# An antibody against a SprT-like domain: charge, backbone and nonpolar surface

A site that mixes acidic side chains, nonpolar patches and exposed loop backbone poses a chemical problem: a binder must cover the nonpolar surface without stranding the polar groups beside it. The target here, a SprT-like domain-containing protein from Sphingobacteriales, offered such a site to an antibody Fv. All structures and outcomes below were model predictions, and none was tested by experiment.

Target sequence: MRKQPAKMVKPANPKMDKTLKQKYKEDFAALTTLVNSFDPCGLIGSGAPPDEYDCLTHKLLSAVYNKKTLQELKDLVLHELTHHFAVLPDTATLEEPVKSRFYNNLNNLLAALENKFY

Starting antibody: VH: EVQLVESGGGLVKPGGSLRLSCAASGFTFSDVRMNWVRQAPGKGLEWVGRIRSKAYGGPTDYAAPVKGRFTISRDDSKNTLYLQMNSLKSEDTAVYYCTTGSLRSPGQSYFAYWGQGTLVTVSS VL: QSVLTQPPSVSGAPGQRVTISCTGSSSNIGGLVLVYWYQQLPGTAPKLIIYGNYKRASGVPDRFSASKSGPSASLAITGLQAEDEADYYCQSPGDKGTPAPVFGTGTKVTVL

The two are predicted to dock like this:
């Protein structure tokens, strides 16, 4: 009935759990600002609520915490834009001047993510 | 299996009030943003307002023509969306639709699910 | 006060192609802003047929397609069928920081 004691991991200190929750909240807020500034679908600029990109922001933050590369973060963003938001079928179909503006803004987002989290 | 059923429409005099209800089923109502869209007879679609989920504090937004006169609320325990319409004008005559976009994501500005609508007629 | 302008009507014979334009200002639907499309059969609620700028909603036939170039979006219906006779609306998320989704003026498709 009594299992053999292996090295037992005690529950996280409640103060440390609060600290981790606060860090997530702060990181999510910071990343929300960056993603909303990127605004790849024109949603925020059109006046949509600030939570329109929360699904993307959540996925990006999870990827950052799992130590994904910047290329993997870029691929995640492009995947969400073509499948979840369906703003374009393929980034190869972008034409100027929209194409340059889009990639400049995406590169700015990736640089900000690198600076903040890497 | 997703259903949205509006009720409470009818004939009302200018200056009067009316409360519409939308009964929701087949999804987790408390997780999603809800909207009202109206259509005057023989006319196009017009967004009226929305209420965001409890996770965001339930904030509301309104189209300019109805701001200050209409109030959107929700009762998540009853899976019901409400539209309280006050100071009604003839221009408010329309079929009112309850609608939402995504059932699994907090924010999309499209309307994938619609009720059948309920007619409000504002006439002297 | 934003307006998405659509032609009031278009018509075609069965099997033909029709297109429906949706035009706004550069601030309304320019760039990579999302545009959605709805079909409203007579006496029924609207039905989402295109989400994003191009993607068909579940169950929508591939004879419906959409595209967008700057402030101009277009819905095409190929192989036109009698059941396609309906009103069609485009929609954008909003305009210039206004939190009000904007519907187009609507287009009646008539099948001859």
């Amino acid at each position: 009935m009594r299992k053999q004691p292996a090295k037992m991991v005690k529950p996280a200190n409640p103060k440390m759990d609060k600290t981790l929750k606060q860090k997530y909240k702060e990181d999510f807020a910071a990343l929300t600002t960056l993603v909303n500034s990127f605004d790849p679908c024109g949603l925020i600029g059109s006046g949509a609520p600030p939570d329109e990109y929360d699904c993307l922001t959540h996925k990006l933050l999870s990827a950052v915490y799992n130590k994904k590369t910047l290329q993997e973060l870029k691929d995640l963003v492009l995947h969400e834009l073509t499948h979840h938001f369906a703003v374009l079928p393929d980034t190869a179909t972008l034409e100027e001047p929209v194409k340059s503006r889009f990639y400049n803004n995406l590169n700015n987002l990736l640089a900000a993510l690198e600076n903040k989290f890497y | 299996e997703v259903q949205l059923v509006e009720s409470g429409g009818g004939l009302v005099k200018p200056g009067g009030s009316l409360r519409l209800s939308c009964a929701a089923s087949g999804f987790t109502f408390s997780d999603v943003r809800m909207n009202w869209v109206r259509q005057a007879p023989g006319k196009g679609l017009e967004w009226v307002g929305r209420i965001r989920s409890k996770a965001y504090g339930g904030p509301t937004d309104y189209a300019a023509p109805v701001k200050g006169r209409f109030t959107i609320s929700r009762d998540d325990s009853k899976n019901t969306l409400y539209l309280q319409m006050n100071s009604l004008k003839s221009e408010d005559t329309a079929v009112y639709y309850c609608t939402t976009g995504s059932l699994r994501s907090p924010g999309q500005s499209y309307f994938a699910y619609w009720g059948q609508g309920t007619l409000v007629t504002v006439s002297s | 006060q934003s307006v998405l302008t659509q032609p009031p009507s278009v018509s075609g014979a069965p099997g033909q192609r029709v297109t429906i334009s949706c035009t706004g200002s550069s601030s309304n639907i320019g760039g990579l802003v999302l545009v959605y499309w709805y079909q409203q059969l007579p006496g029924t609620a609207p039905k989402l047929i295109i989400y994003g700028n191009y993607k068909r909603a579940s169950g929508v036939p591939d004879r419906f397609s959409a595209s967008k170039s700057g402030p101009s979006a277009s819905l095409a219906i190929t192989g036109l069928q009698a059941e396609d006779e309906a009103d069609y609306y485009c929609q954008s998320p909003g305009d210039k920081g206004t939190p009000a989704p904007v519907f187009g003026t609507g287009t009646k498709v008539t099948v001859l």

Antibody residues are marked HC (heavy chain) or LC (light chain) and numbered sequentially along each chain; unmarked residues belong to the target. At the start, HC R33 and HC R52 paired with the acidic patch at D51 and E52, while the light chain covered C41, L43 and the loop from A86 to P89. Each candidate made two changes to the parent sequence, the best design up to that point.

## CDR-H3 and the neighboring light-chain loops

The first candidate combined HC Q108L in CDR-H3 with LC P101V in CDR-L3, and predicted affinity fell sharply. The glutamine had hydrogen-bonded to H84, which a leucine side chain cannot do. The proline had no steady target contact but may have shaped its loop. The complex could not be modelled reliably, so the cause stayed uncertain.

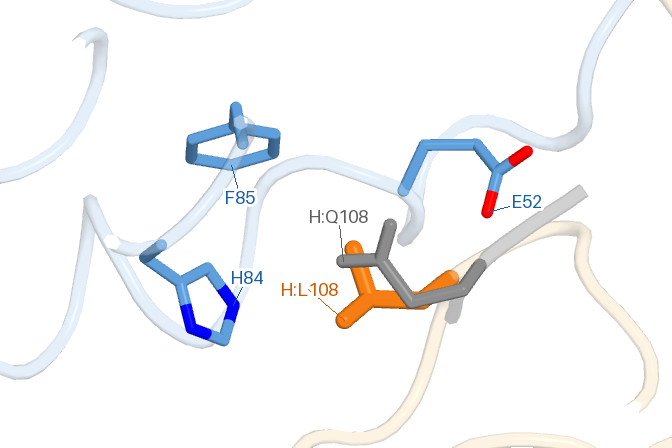
HC Q108L is shown near target E52, H84 and F85, with the old side chain gray, the new one orange and target residues blue. The close-ups each come from a single predicted structure, whose polar contacts are dashed; the text follows the consensus of the predictions, so the two can differ.

Pairing HC Q108L with LC L34N in CDR-L1 also gave a large predicted loss, again without a trustworthy pose. LC L34 had rested against C41, L43 and V87, a nonpolar patch where an amide might pay for shedding water and find no partner.

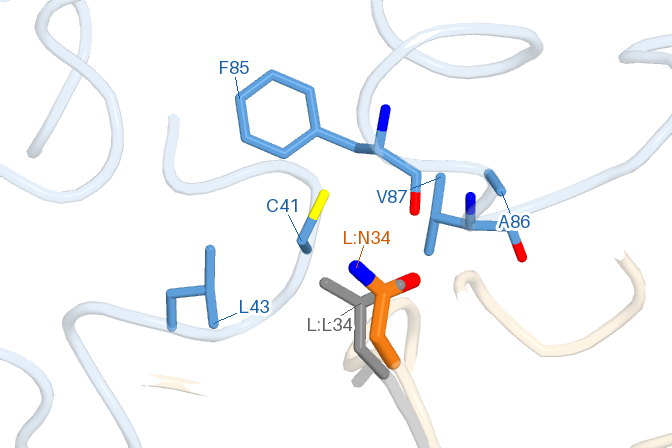
LC L34N, overlaid on the parent's pose, is shown with target C41, L43, F85 and V87.

With LC L34M and LC G52F, computed binding went far down. Methionine kept the nonpolar character facing L43 and V87, but the CDR-L2 glycine had only grazed F85 and A86, and a phenyl ring may not have fitted there. No dependable pose was available to check this.

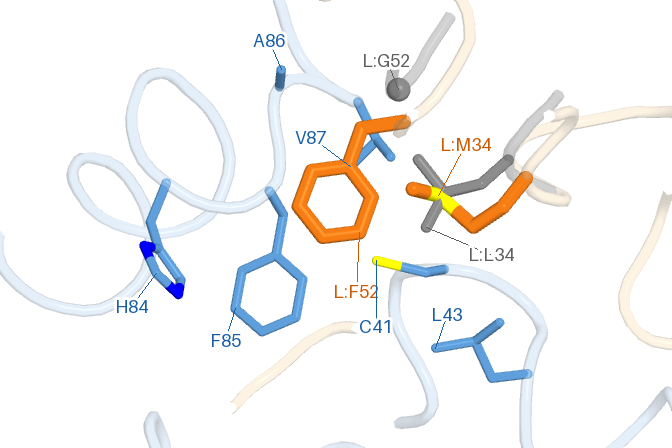
LC L34M and LC G52F are shown with target C41, L43, F85, A86 and V87.

HC S109A with LC P93L was computed to be strongly unfavorable, and the binding geometry became uncertain. Alanine removed the hydroxyl of a serine that had hydrogen-bonded to E52, while leucine replaced a compact ring lying against L43. Either could have mattered.

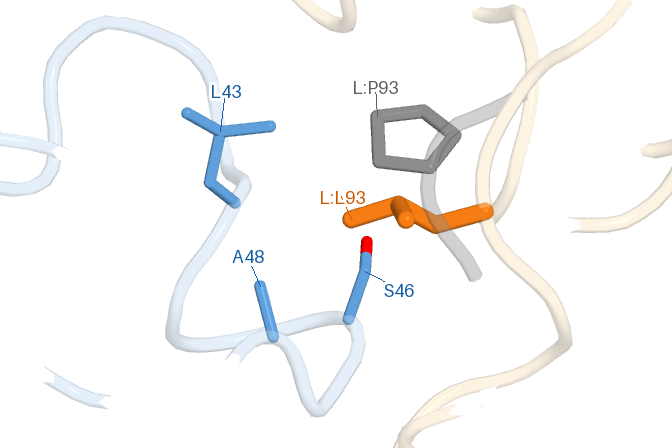
LC P93L is shown with target L43, S46 and A48.

## The light chain along the target's backbone

Predicted binding was weaker with LC V33P and LC D95E. The valine had brushed C41, G42 and S46, and the aspartate had shared a main-chain hydrogen bond with S46. Glutamate could in principle keep that bond, whereas proline restricts the backbone and removes its NH, but the pose was too uncertain to separate them.

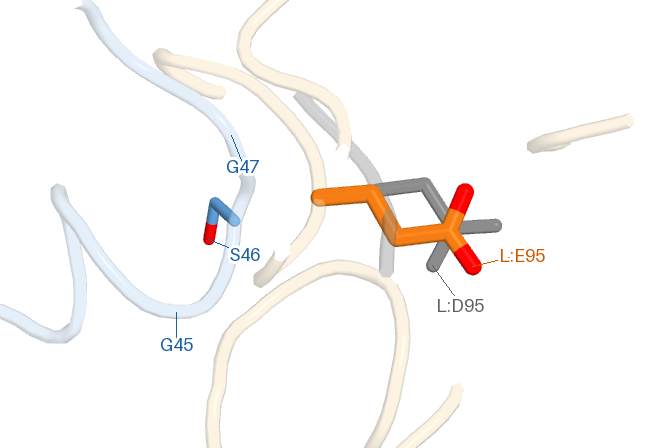
LC D95E, overlaid on the parent's pose, is shown with target G45, S46 and G47.

LC N53L with LC G94L brought a steep predicted loss and no reliable pose. The CDR-L2 asparagine had touched V87 and hydrogen-bonded to the backbone of A86 and V87; leucine offered no polar side chain for that surface. The CDR-L3 glycine, just within reach of S46, may have had little room to grow.

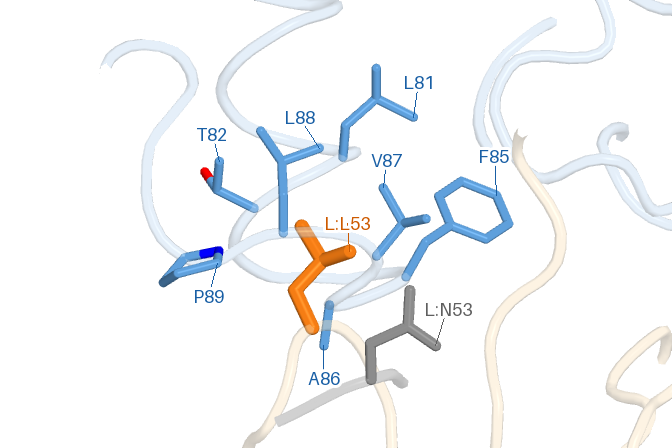
LC N53L, overlaid on the parent's pose, is shown with target F85, A86, V87 and L88.

Predicted affinity also fell for LC Y51D with LC G94D. The framework tyrosine had lain against A86, and the glycine beside S46. Removing a ring and bringing two carboxylates toward an already acidic site may have been costly, though the model could not place the antibody with confidence.

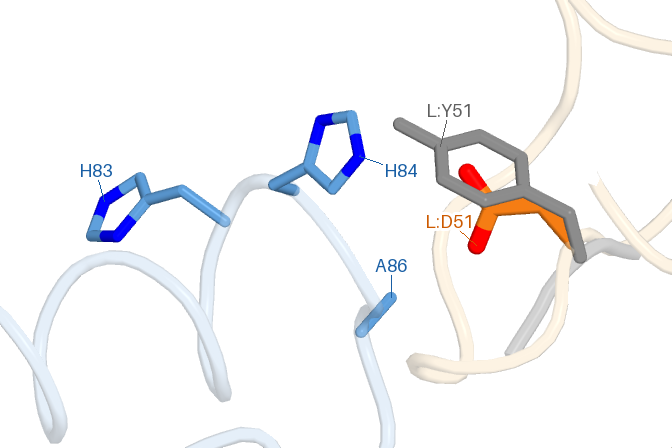
LC Y51D, overlaid on the parent's pose, is shown with target H83, H84 and A86.

## Around F85 and the proline-rich loop

HC Q108L with LC P99Y was computed to be strongly favorable. The leucine exchanged the hydrogen bond to H84 for nonpolar contact with F85. In CDR-L3, the proline had only skimmed G47, but tyrosine reached A48, P49 and P50, and aromatic faces generally sit well on proline rings. HC R33 and HC R52 lost contact with P49, while LC L34 gained F85 and LC D95 gained a main-chain bond to G47.

Both changes entered the parent sequence. Since HC Q108L had also appeared in two large predicted losses, its partner evidently mattered, but neither change was assessed alone.

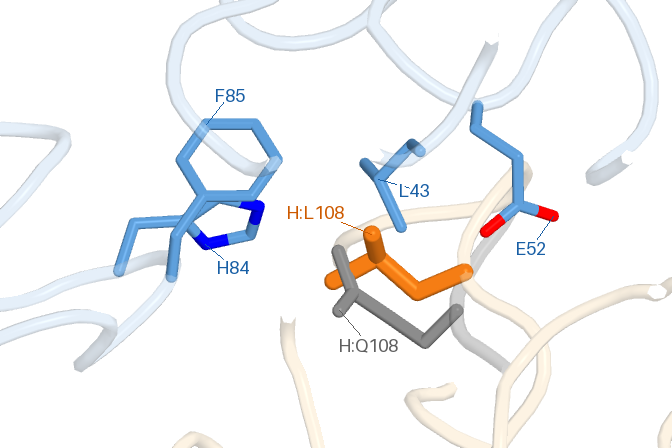
HC Q108L is shown with target L43, E52, H84 and F85.

HC Y56R in CDR-H2, together with LC L34P, gave a further predicted gain, and both were kept. The tyrosine had touched D51 and hydrogen-bonded to D54; arginine made no steady contact in this model, although its charge suited that acidic patch. Proline retained L43 and V87 but gave up F85 and C41, including a main-chain bond to the latter. LC V33 now made such a bond to C41, and LC L32 touched it too. Proline may thus have settled CDR-L1 in a useful shape, something the asparagine and methionine tried earlier could not enforce.

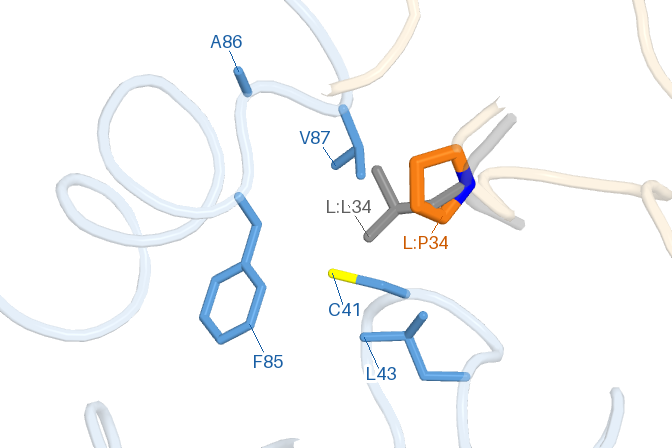
LC L34P is shown with target C41, L43, F85 and V87.

## CDR-L2 and CDR-L3 on the two target loops

Computed binding went down with LC N53F and LC Y99W. Phenylalanine still touched V87 and made a main-chain bond to A86, but lost the hydrogen bond to the V87 backbone. Tryptophan covered the same A48, P49 and P50 as tyrosine. The larger rings reached little that was new, while LC L32 and LC Y54 both slipped off L88.

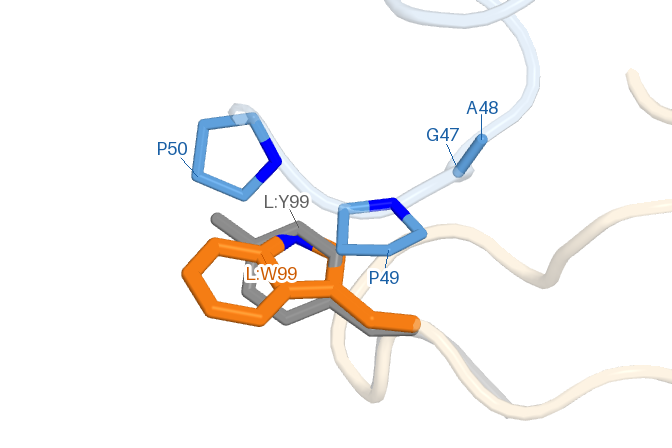
LC Y99W is shown with target A48, P49 and P50.

LC N53D with LC G94Y produced a large predicted loss. Aspartate, whose side chain cannot donate a hydrogen bond, lost the link to the V87 backbone and scarcely reached the loop. Tyrosine gained contact with G42, L43 and S46 and bonded to the backbone of C41 and G42. However, the pose shifted, and the HC R33 salt bridge to D51 and the HC S109 backbone bond to E52 disappeared. Local gains apparently came at the heavy chain's expense.

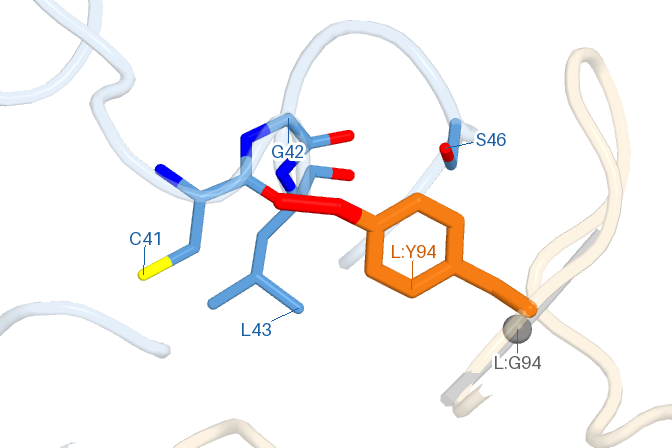
LC G94Y is shown with target C41, G42, L43 and S46, with the parent overlaid on the new pose.

Predicted affinity fell with LC N53L and LC Y99E. Like phenylalanine, leucine touched V87 and bonded to A86 through its main chain, but lost the bond to V87. Glutamate kept only P49 of the tyrosine's contacts, suggesting that a flexible, charged side chain covered this nonpolar stretch poorly.

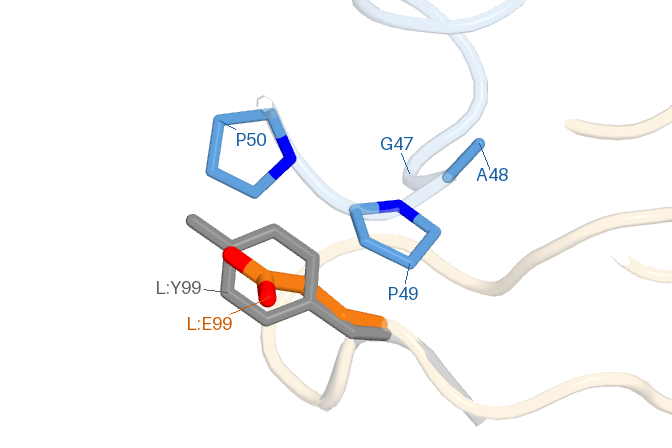
LC Y99E is shown with target G47, A48, P49 and P50.

## The outer edges of the light chain

With LC G31Y and LC K55I, predicted binding was stronger. The CDR-L1 glycine had made no steady contact, whereas tyrosine spanned C41, G42, V98 and R101. In CDR-L2, isoleucine kept the lysine's contact with A86 and added H83. Nearby, LC L32 gained V98 while losing L88, and LC Y51 touched H84 and hydrogen-bonded to its backbone. Wider coverage at both edges plausibly explained the result, and both changes joined the parent sequence.

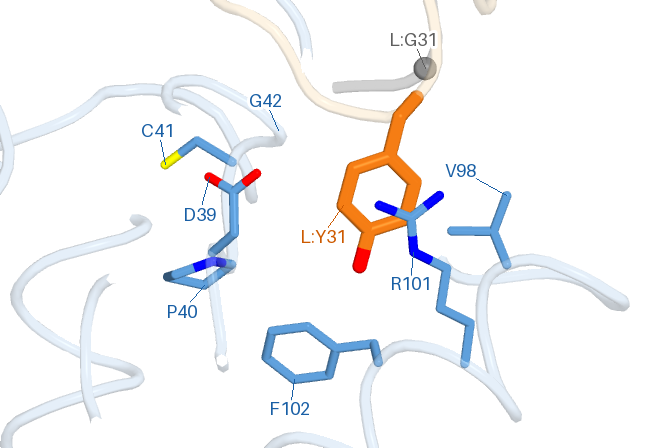
LC G31Y is shown with target C41, G42, V98 and R101.

LC S27R with LC Y99E was computed to be very unfavorable. The CDR-L1 serine had grazed G45 and S46, and arginine found no lasting partner. Glutamate touched only G47, abandoning A48 through P50, and LC Y31 lost C41, G42 and R101. This second predicted loss involving LC Y99E strengthened the case for tyrosine there.

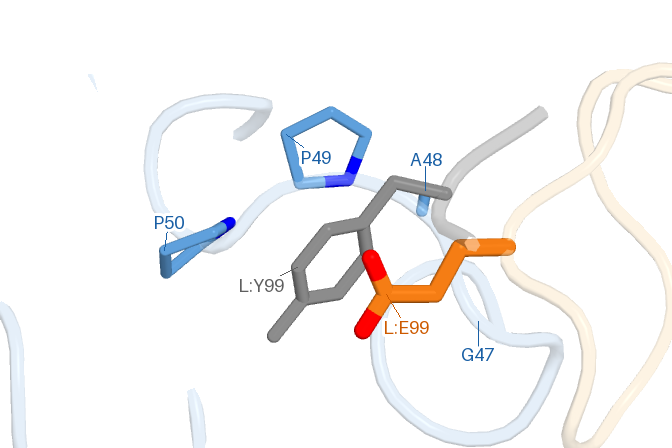
LC Y99E is shown with target G47, A48, P49 and P50.

Computed binding dropped steeply for LC L32Y with LC Y51L, leaving no credible pose. LC L32 had nestled among C41, V87, L94 and V98, where tyrosine may have been too large. Leucine at LC position 51, like aspartate before it, removed the ring that met A86, and with it the hydroxyl able to bond to the H84 backbone.

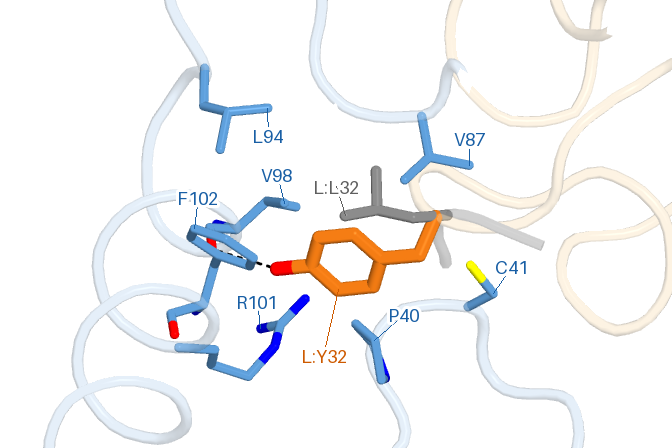
LC L32Y is shown with target C41, V87, L94 and V98.

## CDR-H2 and the light-chain contacts

HC R50E with LC G94Y led to a large predicted loss. The arginine had only brushed P49, and glutamate made no steady contact, but it reversed a charge near the acidic patch. Tyrosine again reached G42, L43, S46 and the C41 backbone. HC R52 gained a salt bridge to E52, yet HC R33 again lost D51 and HC L108 again lost H84. That repetition suggested that bulk at LC position 94 displaced the heavy chain.

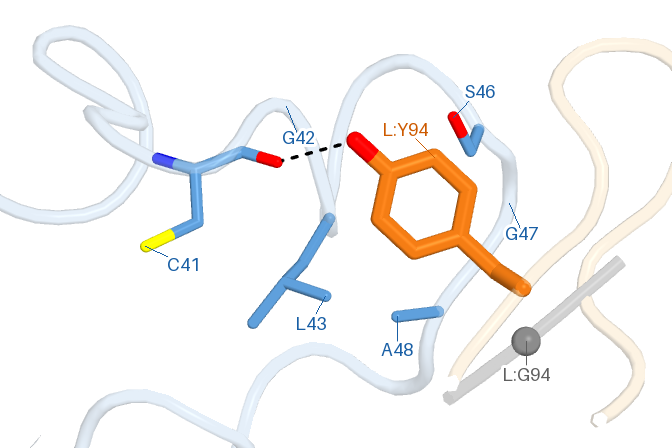
LC G94Y is shown with target C41, G42, L43 and S46.

Predicted affinity fell sharply with HC R50V and LC I55Y. Valine removed the positive charge near P49, and tyrosine put a larger ring where isoleucine had met H83 and A86. Without a dependable pose, the contacts could not explain the result.

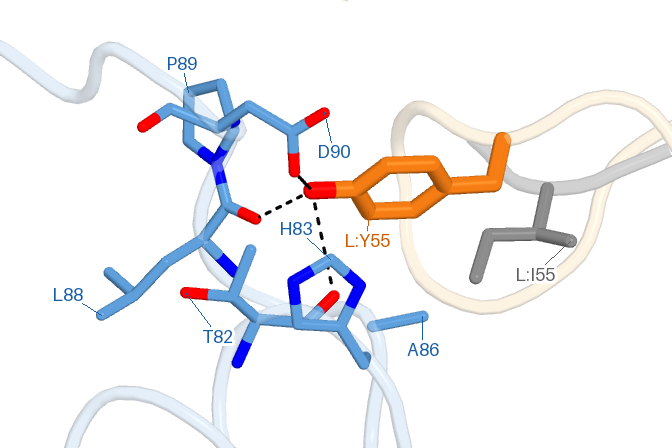
LC I55Y is shown with target T82, H83, A86 and L88.

## What the site asked of a binder

The best design carried HC Y56R and Q108L with LC G31Y, L34P, K55I and P99Y. Its predicted binding was far stronger than at the start, and its interface was modelled with confidence.

Final antibody: VH: EVQLVESGGGLVKPGGSLRLSCAASGFTFSDVRMNWVRQAPGKGLEWVGRIRSKARGGPTDYAAPVKGRFTISRDDSKNTLYLQMNSLKSEDTAVYYCTTGSLRSPGLSYFAYWGQGTLVTVSS VL: QSVLTQPPSVSGAPGQRVTISCTGSSSNIGYLVPVYWYQQLPGTAPKLIIYGNYIRASGVPDRFSASKSGPSASLAITGLQAEDEADYYCQSPGDKGTYAPVFGTGTKVTVL

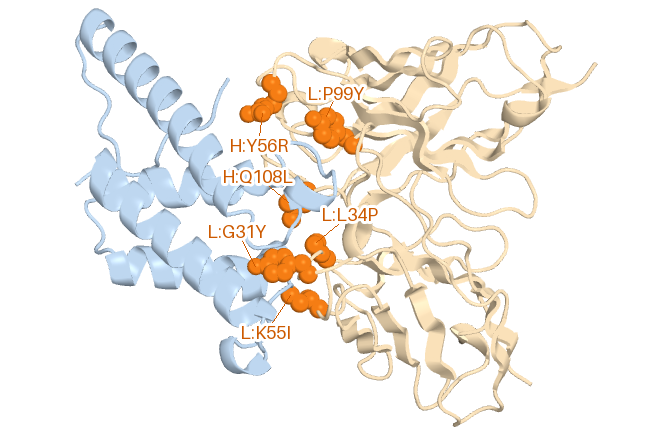
The final complex is shown with the target pale blue, the antibody pale orange and the changed side chains as orange spheres.

Because changes came in pairs, individual preferences remained inferences. At the acidic patch, the predictions favored positive charge and hydrogen-bond donors: HC R33 and HC R52 on D51, HC R33 and HC S109 on E52, and HC R56, which formed a salt bridge with D54 in the final model.

On the less polar surfaces, they favored aliphatic side chains of modest size: HC L108 on H84 and F85, LC L32 among C41, V87, L94 and V98, LC P34 and LC P93 on L43, and LC I55 on H83 and A86. Tyrosine suited the broader surfaces, with LC Y99 over A48 through P50 and LC Y31 between C41 and R101. LC Y51 and LC Y54 combined ring contact with hydrogen bonds to the target's backbone, alongside main-chain bonds from LC V33, LC N53 and LC D95.

The predictions argued against acidic replacements and against added bulk at LC positions 32, 52 and 94. Every candidate that replaced LC Y51, LC N53, LC G94, LC Y99 or HC R50 was computed to bind more weakly. Overall, they favored extending contact at the edges while preserving the heavy chain's hold on the acidic patch.